Changes to a minibinder against an acylphosphatase

The target was an acylphosphatase from Actinomycetota.

Target sequence: MAVRRRVLVSGRVQGVFFREACRRRAEGEGVAGAIRNLPDGRVEASFEGDPDAVRRLVVWCRSGPPSATVEELEEIEEDPIGETGFRVL

Starting binder sequence: SDRELERELRRLLREFARNPEPETGMRINGYMRILLERGVLDEFLLELVRRAVEEGAEKAEGNEAKRDSVEELRIYLREAARKVRAR

Predicted structure:
Amino acid sequence: MAVRRRVLVSGRVQGVFFREACRRRAEGEGVAGAIRNLPDGRVEASFEGDPDAVRRLVVWCRSGPPSATVEELEEIEEDPIGETGFRVL
Amino acid sequence: SDRELERELRRLLREFARNPEPETGMRINGYMRILLERGVLDEFLLELVRRAVEEGAEKAEGNEAKRDSVEELRIYLREAARKVRAR
Repeated sequence: MAVRRRVLVSGRVQGVFFREACRRRAEGEGVAGAIRNLPDGRVEASFEGDPDAVRRLVVWCRSGPPSATVEELEEIEEDPIGETGFRVL
Repeated sequence: SDRELERELRRLLREFARNPEPETGMRINGYMRILLERGVLDEFLLELVRRAVEEGAEKAEGNEAKRDSVEELRIYLREAARKVRAR
């Protein structure tokens, strides 16, 4: 019943506390996964859990925190791996 | 007022220098964005921010969330400095 999604977020998305904002939301939804800043300036996240909760997080990533300007989001479907907890990497 | 915003930013910077919590970092980021938009963020304030961030970095040892907060502010500080100097 769990789903897993990976997102790659482009734009002004680093230096805006994207990762911490995402962690707080993921924890509040009970969604597992991880998020990190990539060397190329993008933010990469994985979300695993309830389909509706994961969808809400992916939609939120389209906007990000108030200081962010999201220009592009790539969404990749993956098979669940049984991840627990949400980590900022 | 601009003066009140600057005073609050300075209070948060002192707090961050002693304990770089993510929530404090997010608030600093927000105040800096507002001050930059209003044209009030200058080289003096940027130096205060930089100093507080580096002092906070010393206190973040062994704590990933605090180190991440320092990293995010370092990134923003570089962007903000570029914008201030371009004005």

All structures and effects on binding described here are computed predictions, not measurements.

The first candidate combined Pro22→Ile in the binder's second helix with Tyr76→Phe in its fourth. Pro22 had rested against target Glu20, and Tyr76 against target Gly15. The pair was predicted to be helpful and became the working design. Ile22 reached target Phe17 as well as Glu20, while Phe76 only grazed Gly15. Elsewhere, binder Arg33 lost contact with target Ser67, and binder Glu79 lost its salt bridge to target Arg12. Extra nonpolar cover for the Phe17 ring may have outweighed these losses.

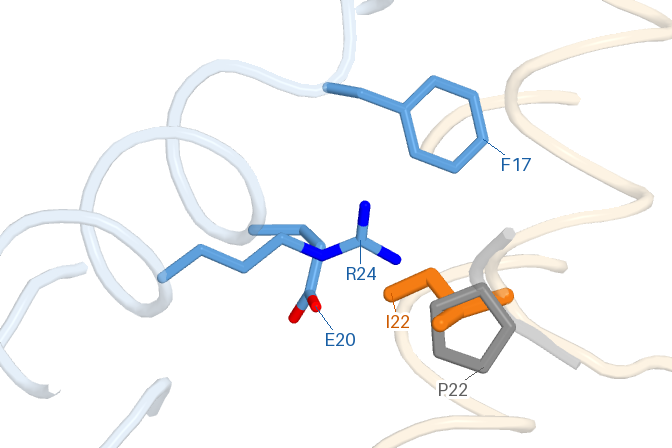
Pro22→Ile beside Phe17, Glu20 and Arg24, with the old side chain gray, the new one orange and target residues blue. Throughout, dashed lines are the polar contacts of just the one model drawn; the text follows the consensus of the predictions, so the two can differ.

Next came Arg33→Tyr in the second helix and Ser69→Ala in the fourth. Arg33 had hydrogen-bonded to the target's Gly15 backbone but lay near the like charge of Arg12; Ser69 had brushed target Phe17. The modelled interface improved, and both changes were kept. Tyr33 lay against target Ser67, Ala69 packed against Phe17, and binder Asn29 gained a hydrogen bond to Ser67. Relieved repulsion and a less polar neighbor for Phe17 could each have contributed.

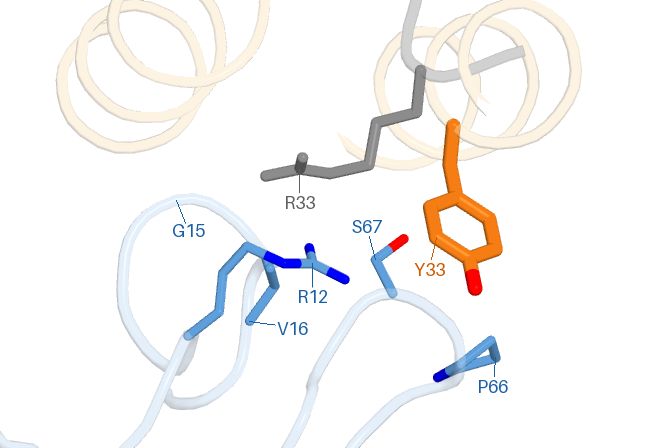
Arg33→Tyr with target Arg12, Gly15, Pro66 and Ser67.

Ile22→Val and Ala69→Ile altered two binder residues touching target Phe17, the first of which also met Glu20. This candidate was predicted to be very damaging and was set aside. It had no reliable bound arrangement. Valine may have fallen short of the ring, or isoleucine may have crowded a space suited to alanine.

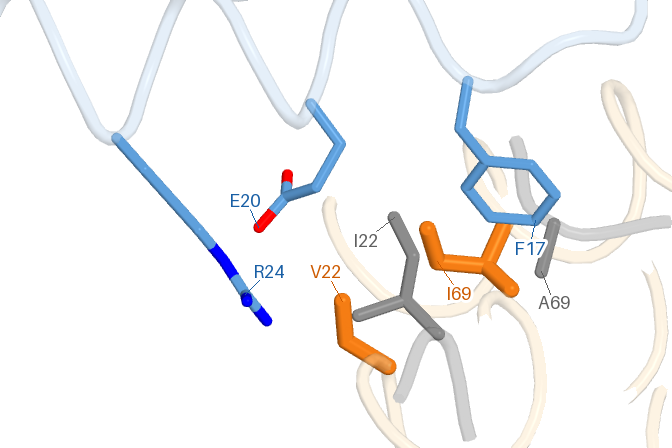
Ile22→Val and Ala69→Ile with target Phe17, Glu20 and Arg24.

Asn29→Ala and Tyr33→Arg both fell in the second helix. Asn29 had touched target Phe17 and hydrogen-bonded to Ser67 and the Gly15 backbone, while Tyr33 had leaned on Ser67. The pair was expected to hurt badly and was dropped. Arg33 hydrogen-bonded to Ser67, but Ala29 only skimmed Phe17, and binder Ala69 lost its packing there. The asparagine amide had linked two target loops, which a methyl group cannot do, although the returning arginine may share the blame.

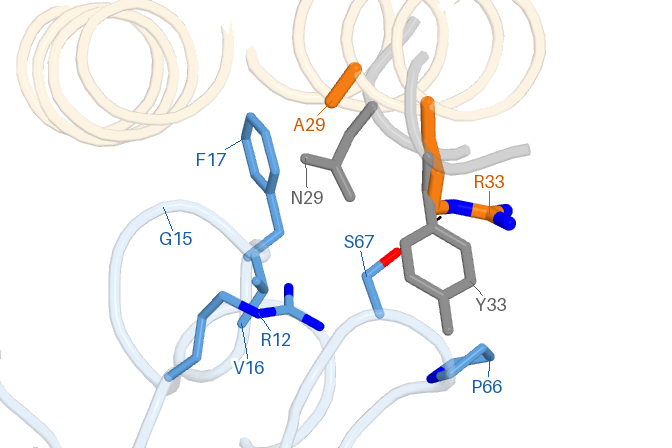
Asn29→Ala and Tyr33→Arg with target Arg12, Gly15, Phe17 and Ser67.

In the fourth helix, Asp68→Leu and Glu71→His replaced two acids that formed salt bridges with Arg19, on a target helix. The modelled interface deteriorated sharply, and neither change was kept. Leu68 packed against target Phe17, Arg19 and Val88, while His71 scarcely reached Arg19 and Asn37. The added nonpolar contact apparently could not replace the charge pairing.

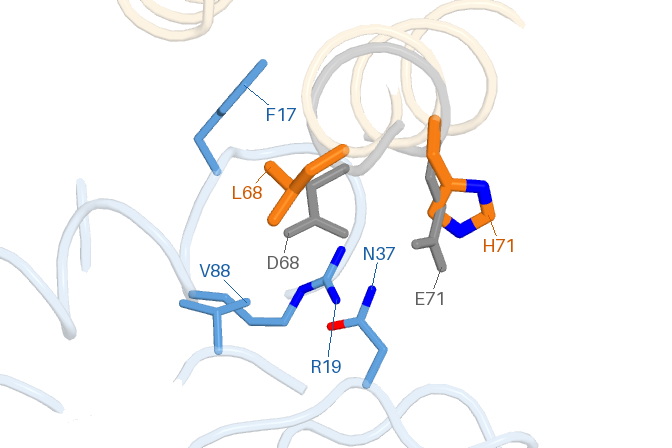
Asp68→Leu and Glu71→His with target Phe17, Arg19, Asn37 and Val88.

The following candidate made Glu71→Gln and Glu79→Tyr along the same binder helix. Glu71 had paired with target Arg19, whereas Glu79 had no lasting partner. This was predicted to be advantageous and became the working design. Gln71 made no consistent contact, Tyr79 packed against target Arg12, and binder Lys83 no longer sat near that arginine's positive charge. Aromatic rings suit arginine's flat guanidinium group, which may explain the gain. The salt bridge from position 71 seemed dispensable with binder Asp68 and Glu72 still serving Arg19.

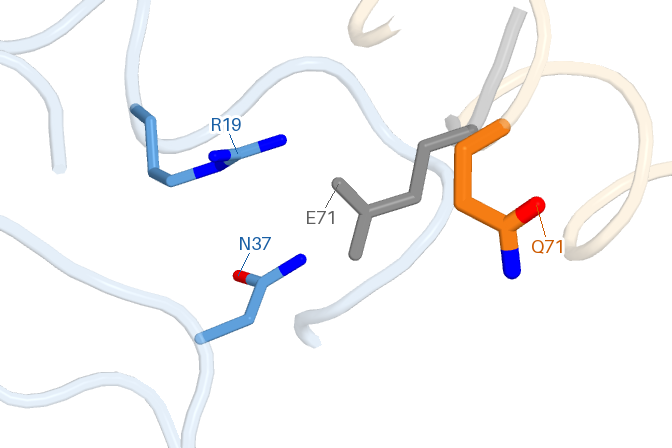
Glu71→Gln with target Arg19 and Asn37.

Glu72→Pro and Leu73→Glu changed the middle of the fourth helix. Glu72 had hydrogen-bonded to the target's loop backbone at Gly15, Val16 and Phe17 and to the Asn37 side chain, besides pairing with Arg19. Leu73 had packed against Phe17. The candidate was predicted to be severely harmful and was discarded. No dependable complex emerged. Proline probably both erased the polar network and distorted the helix, while Glu73 put charge beside a hydrophobic ring.

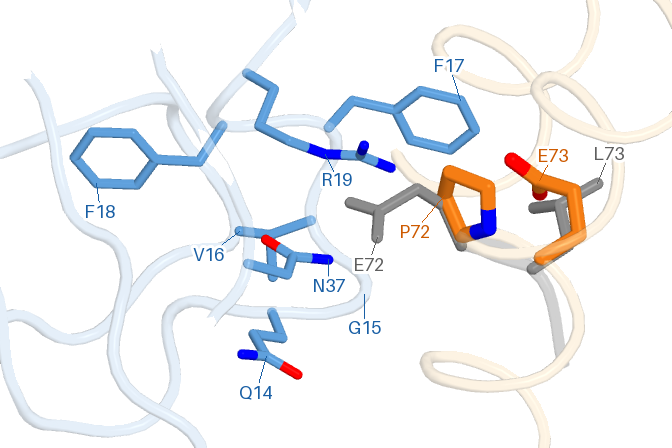
Glu72→Pro and Leu73→Glu, overlaid on the earlier pose, with target Gly15, Phe17, Arg19 and Asn37.

Ile22→Leu reshaped a contact with target Phe17 and Glu20, and Glu72→Met replaced the acid held by the target's Gly15 loop. Together they were expected to hurt greatly and were not adopted. The binder's placement became uncertain. Methionine has similar reach to glutamate but lacks the oxygens that accept hydrogen bonds from backbone NH groups, making it the likelier cause.

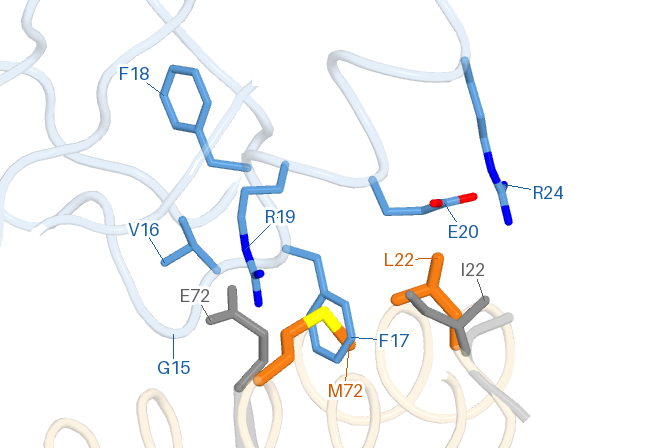
Glu72→Met and Ile22→Leu, overlaid on the earlier pose, with target Gly15, Phe17, Arg19 and Glu20.

Glu72→Gln neutralized the binder's partner for that loop and Arg19, while Tyr79→Phe removed the hydroxyl from the ring against target Arg12. The pair was predicted to be highly damaging, so the working design stood. No convincing binding mode remained. Since glutamine nearly preserves glutamate's shape, the missing charge is a plausible explanation, though the hydroxyl was not tested separately.

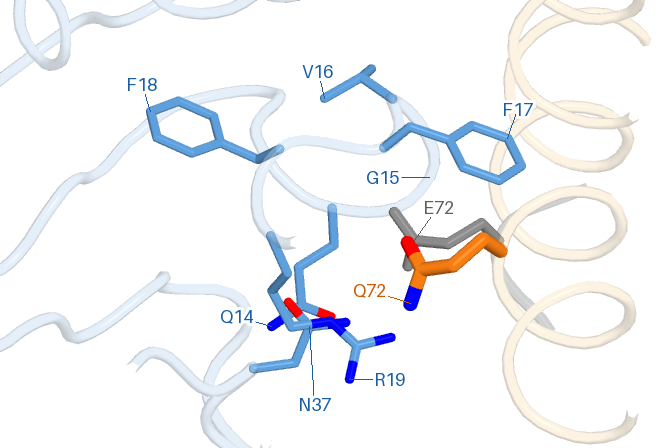
Glu72→Gln, overlaid on the earlier pose, with target Gly15, Val16, Phe17 and Arg19.

Asp68→Asn and Tyr79→Glu changed a salt-bridge partner of target Arg19 and the ring touching target Arg12. The modelled interface deteriorated, and the candidate was left behind. Asn68 made only glancing contact with Arg19 and Val88, as did Glu79 with Arg12. Binder Gln71 gained a hydrogen bond to Arg19, but binder Lys83 again approached Arg12. Looser engagement of both arginines probably explained the decline.

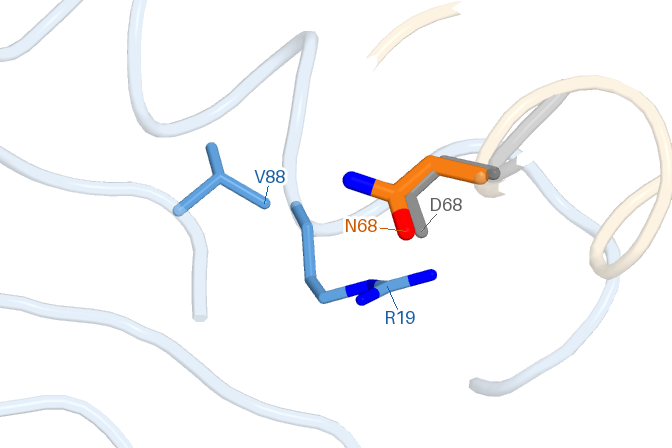
Asp68→Asn with target Arg19 and Val88.

Tyr33→Phe trimmed the ring lying on target Ser67, and Glu72→Gly removed the side chain that reached the Gly15 loop. This was predicted to be very harmful and was not retained. The model could not place the binder with confidence. Glycine would leave the loop without a partner and weaken the binder's helix, probably a greater disturbance than losing a hydroxyl.

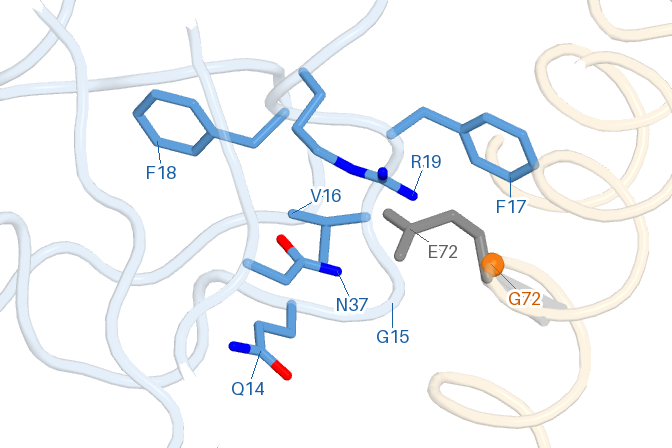
Glu72→Gly, overlaid on the earlier pose, with target Gly15, Phe17, Arg19 and Asn37.

Ile22→His and Asn29→Tyr put rings into the second helix. Ile22 had touched target Phe17 and Glu20, and Asn29 had bridged Gly15 and Ser67. These changes were expected to hurt substantially and were dropped. No trustworthy complex formed. Tyrosine may have been too bulky to fit between the loops, and histidine offered Phe17 a more polar neighbor.

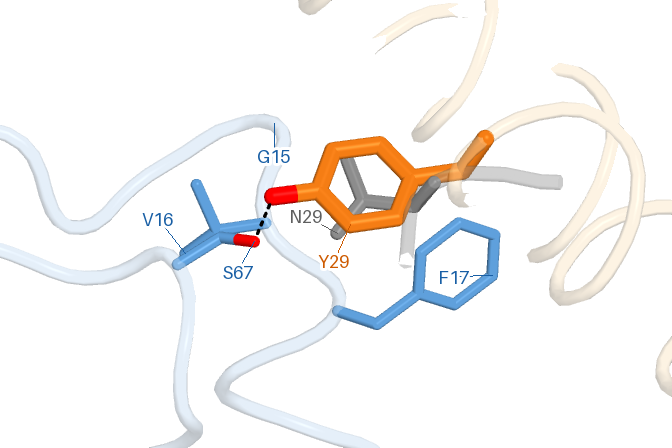
Asn29→Tyr with target Gly15, Val16, Phe17 and Ser67.

Met26→Arg, in the second helix, replaced a residue spanning target Phe17, Glu20, Ala21 and Arg24. It came with Phe76→Met, where the ring had lightly touched target Arg12 and Gly15. The candidate was predicted to be strongly damaging and was set aside. Its docking was unresolved. Although arginine might have paired with Glu20, it likely brought unwelcome charge into close packing near Arg24.

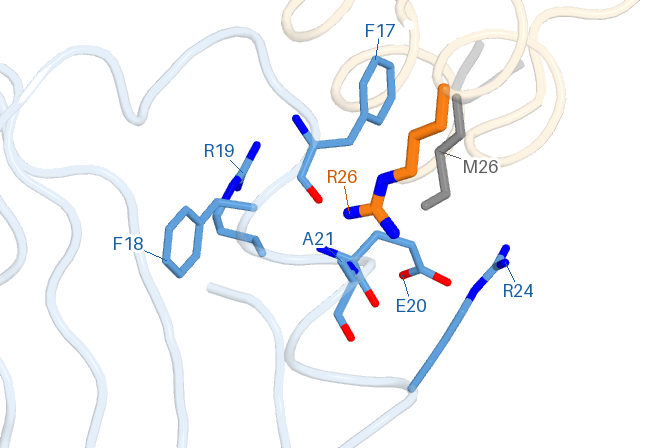
Met26→Arg, overlaid on the earlier pose, with target Phe17, Glu20, Ala21 and Arg24.

Leu48→Ala in the third helix and Ala65→Arg in the fourth changed residues with no regular target contact. The pair was predicted to be tolerated, with no clear gain, and the working design stayed as it was. Ala48 remained out of contact. Arg65 formed a salt bridge with target Glu20 but also approached target Arg23, so attraction and repulsion may have cancelled.

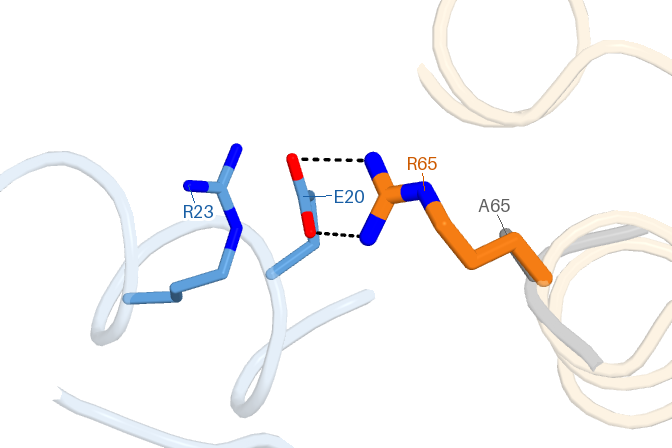
Ala65→Arg with target Glu20 and Arg23.

Phe76→Glu and Tyr79→Gln exchanged two fourth-helix rings for polar side chains. Phe76 had grazed target Arg12 and Gly15, and Tyr79 had packed against Arg12. The modelled interface deteriorated greatly, and neither was carried forward. The binder had no well-defined position. Phe76's light contacts explain little of this, but the rings may together have supported this edge of the interface or the binder's fold.

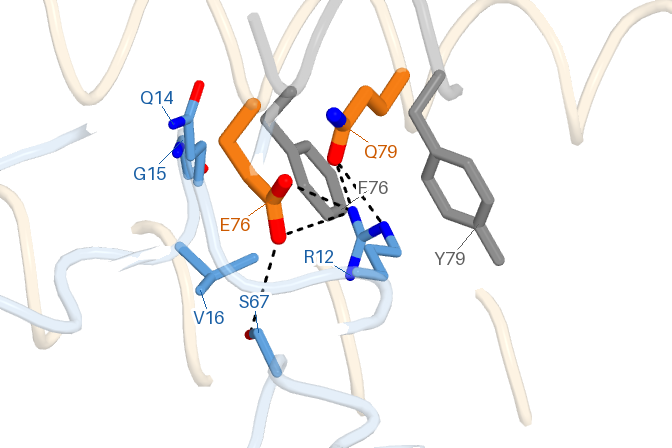
Phe76→Glu and Tyr79→Gln with target Arg12, Gln14 and Gly15.

Glu72→Gln was then paired with Leu73→Ile, changing the binder's link to the target's Gly15 loop and Arg19 along with a neighbor of Phe17. This was expected to hurt severely and was discarded. Again there was no reliable complex. The recurrence pointed toward the lost charge, although isoleucine's branching near the backbone could also have disturbed packing.

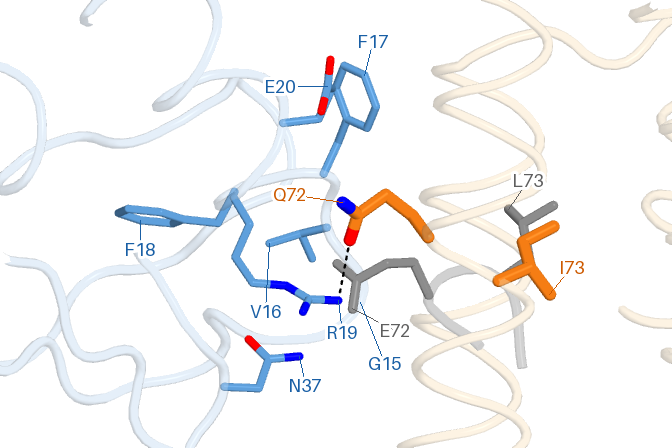
Glu72→Gln and Leu73→Ile with target Gly15, Phe17, Arg19 and Asn37.

Another candidate joined Tyr33→Glu, at the contact with target Ser67, to Glu72→Gln at the Gly15 loop. It was predicted to be highly harmful and was not kept. Glu33 still touched Ser67 and formed a salt bridge with target Arg12. Gln72 retained the backbone hydrogen bonds but lost the links to Arg19 and Asn37, while binder Ala69 and Ile75 lost packing on Phe17 and Gln14, respectively. Backbone bonding alone therefore seemed insufficient at position 72.

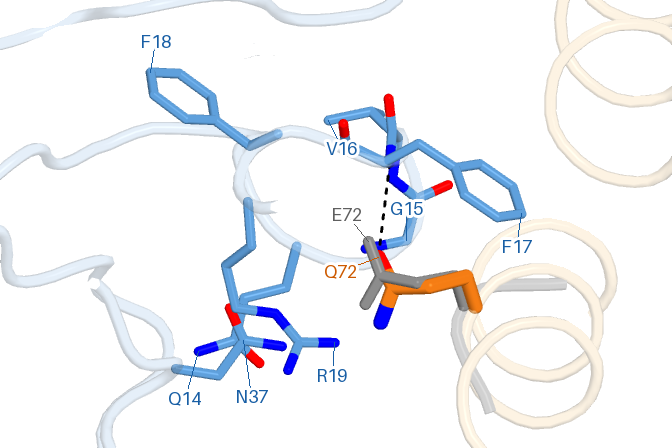
Glu72→Gln with target Gly15, Val16, Phe17, Arg19 and Asn37.

Ile22→Pro restored the starting residue beside target Phe17 and Glu20, and Glu72→Asp shortened the acid reaching the loop. The pair was predicted to be very damaging and was dropped. Of its former partners, Pro22 kept only Glu20. Asp72 still bonded to Arg19 and the Phe17 backbone but not to Gly15, Val16 or Asn37, and binder Asn29 lost its bond to Gly15. Length appeared to matter alongside charge, though proline may have contributed.

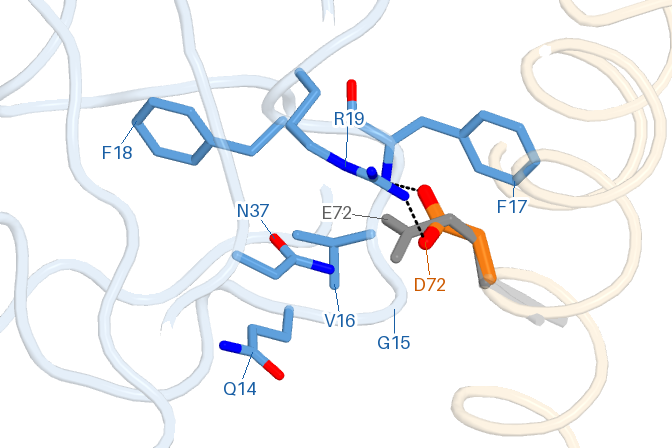
Glu72→Asp with target Gly15, Val16, Phe17, Arg19 and Asn37.

Leu73→Met and Ile75→Leu exchanged hydrophobic residues in the fourth helix, where Leu73 had touched target Phe17 and Ile75 had touched Gln14 and Gly15. The changes were expected to hurt and were not adopted. Both replacements kept those partners, but binder Ala69 lost its packing against Phe17. A subtly poorer fit is possible; the contacts offered no fuller explanation.

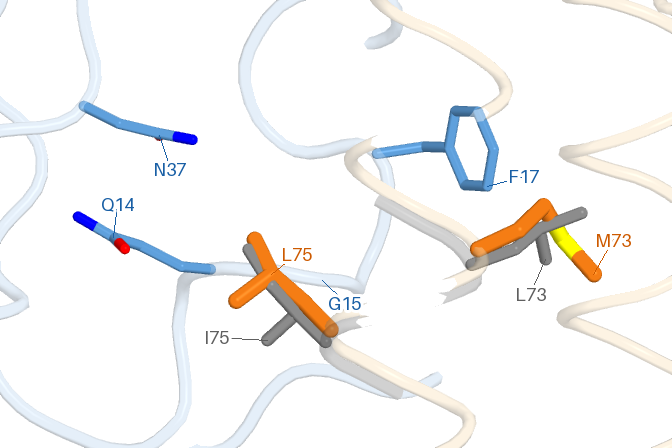
Ile75→Leu and Leu73→Met with target Gln14, Gly15, Phe17 and Asn37.

The best design overall was the sixth candidate, carrying Pro22→Ile, Arg33→Tyr, Ser69→Ala, Glu71→Gln, Tyr76→Phe and Glu79→Tyr. It was predicted to be far better than the start, with a confidently modelled interface.

Final binder sequence: SDRELERELRRLLREFARNPEIETGMRINGYMYILLERGVLDEFLLELVRRAVEEGAEKAEGNEAKRDAVQELRIFLRYAARKVRAR

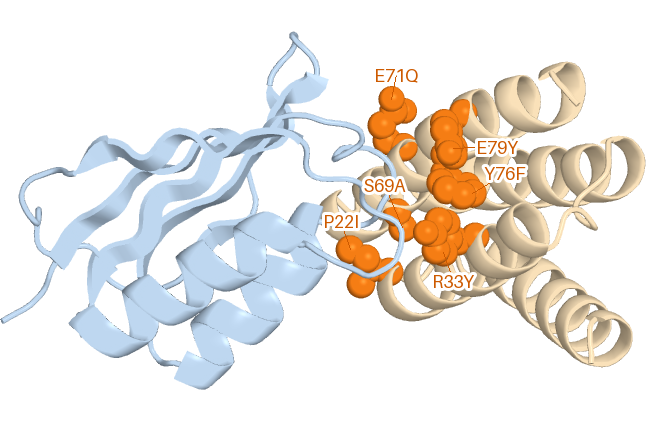
The final complex, with the target pale blue, the binder pale orange and side chains differing from the start as orange spheres.

Above all, the predictions favored glutamate at binder position 72, with the charge and reach to engage the target's Gly15–Phe17 backbone, Arg19 and Asn37 together. Every candidate replacing it was predicted to be much worse, including those with glutamine or aspartate. They also favored a second acid, Asp68, for target Arg19, and a compact amide, Asn29, between target Gly15 and Ser67.

Around target Phe17, the preferred binder residues were nonpolar and closely fitted: Ile22, Met26, the small Ala69 and Leu73, with Ile75 against Gln14 and Gly15. At the edges, the models favored Tyr33 against target Ser67 and aromatic rings at 76 and 79 near Arg12. They argued against charge beside Phe17, extra bulk at 29 or 69, and positive side chains near the target's arginines. Because changes came in pairs, each preference remains an inference about individual residues.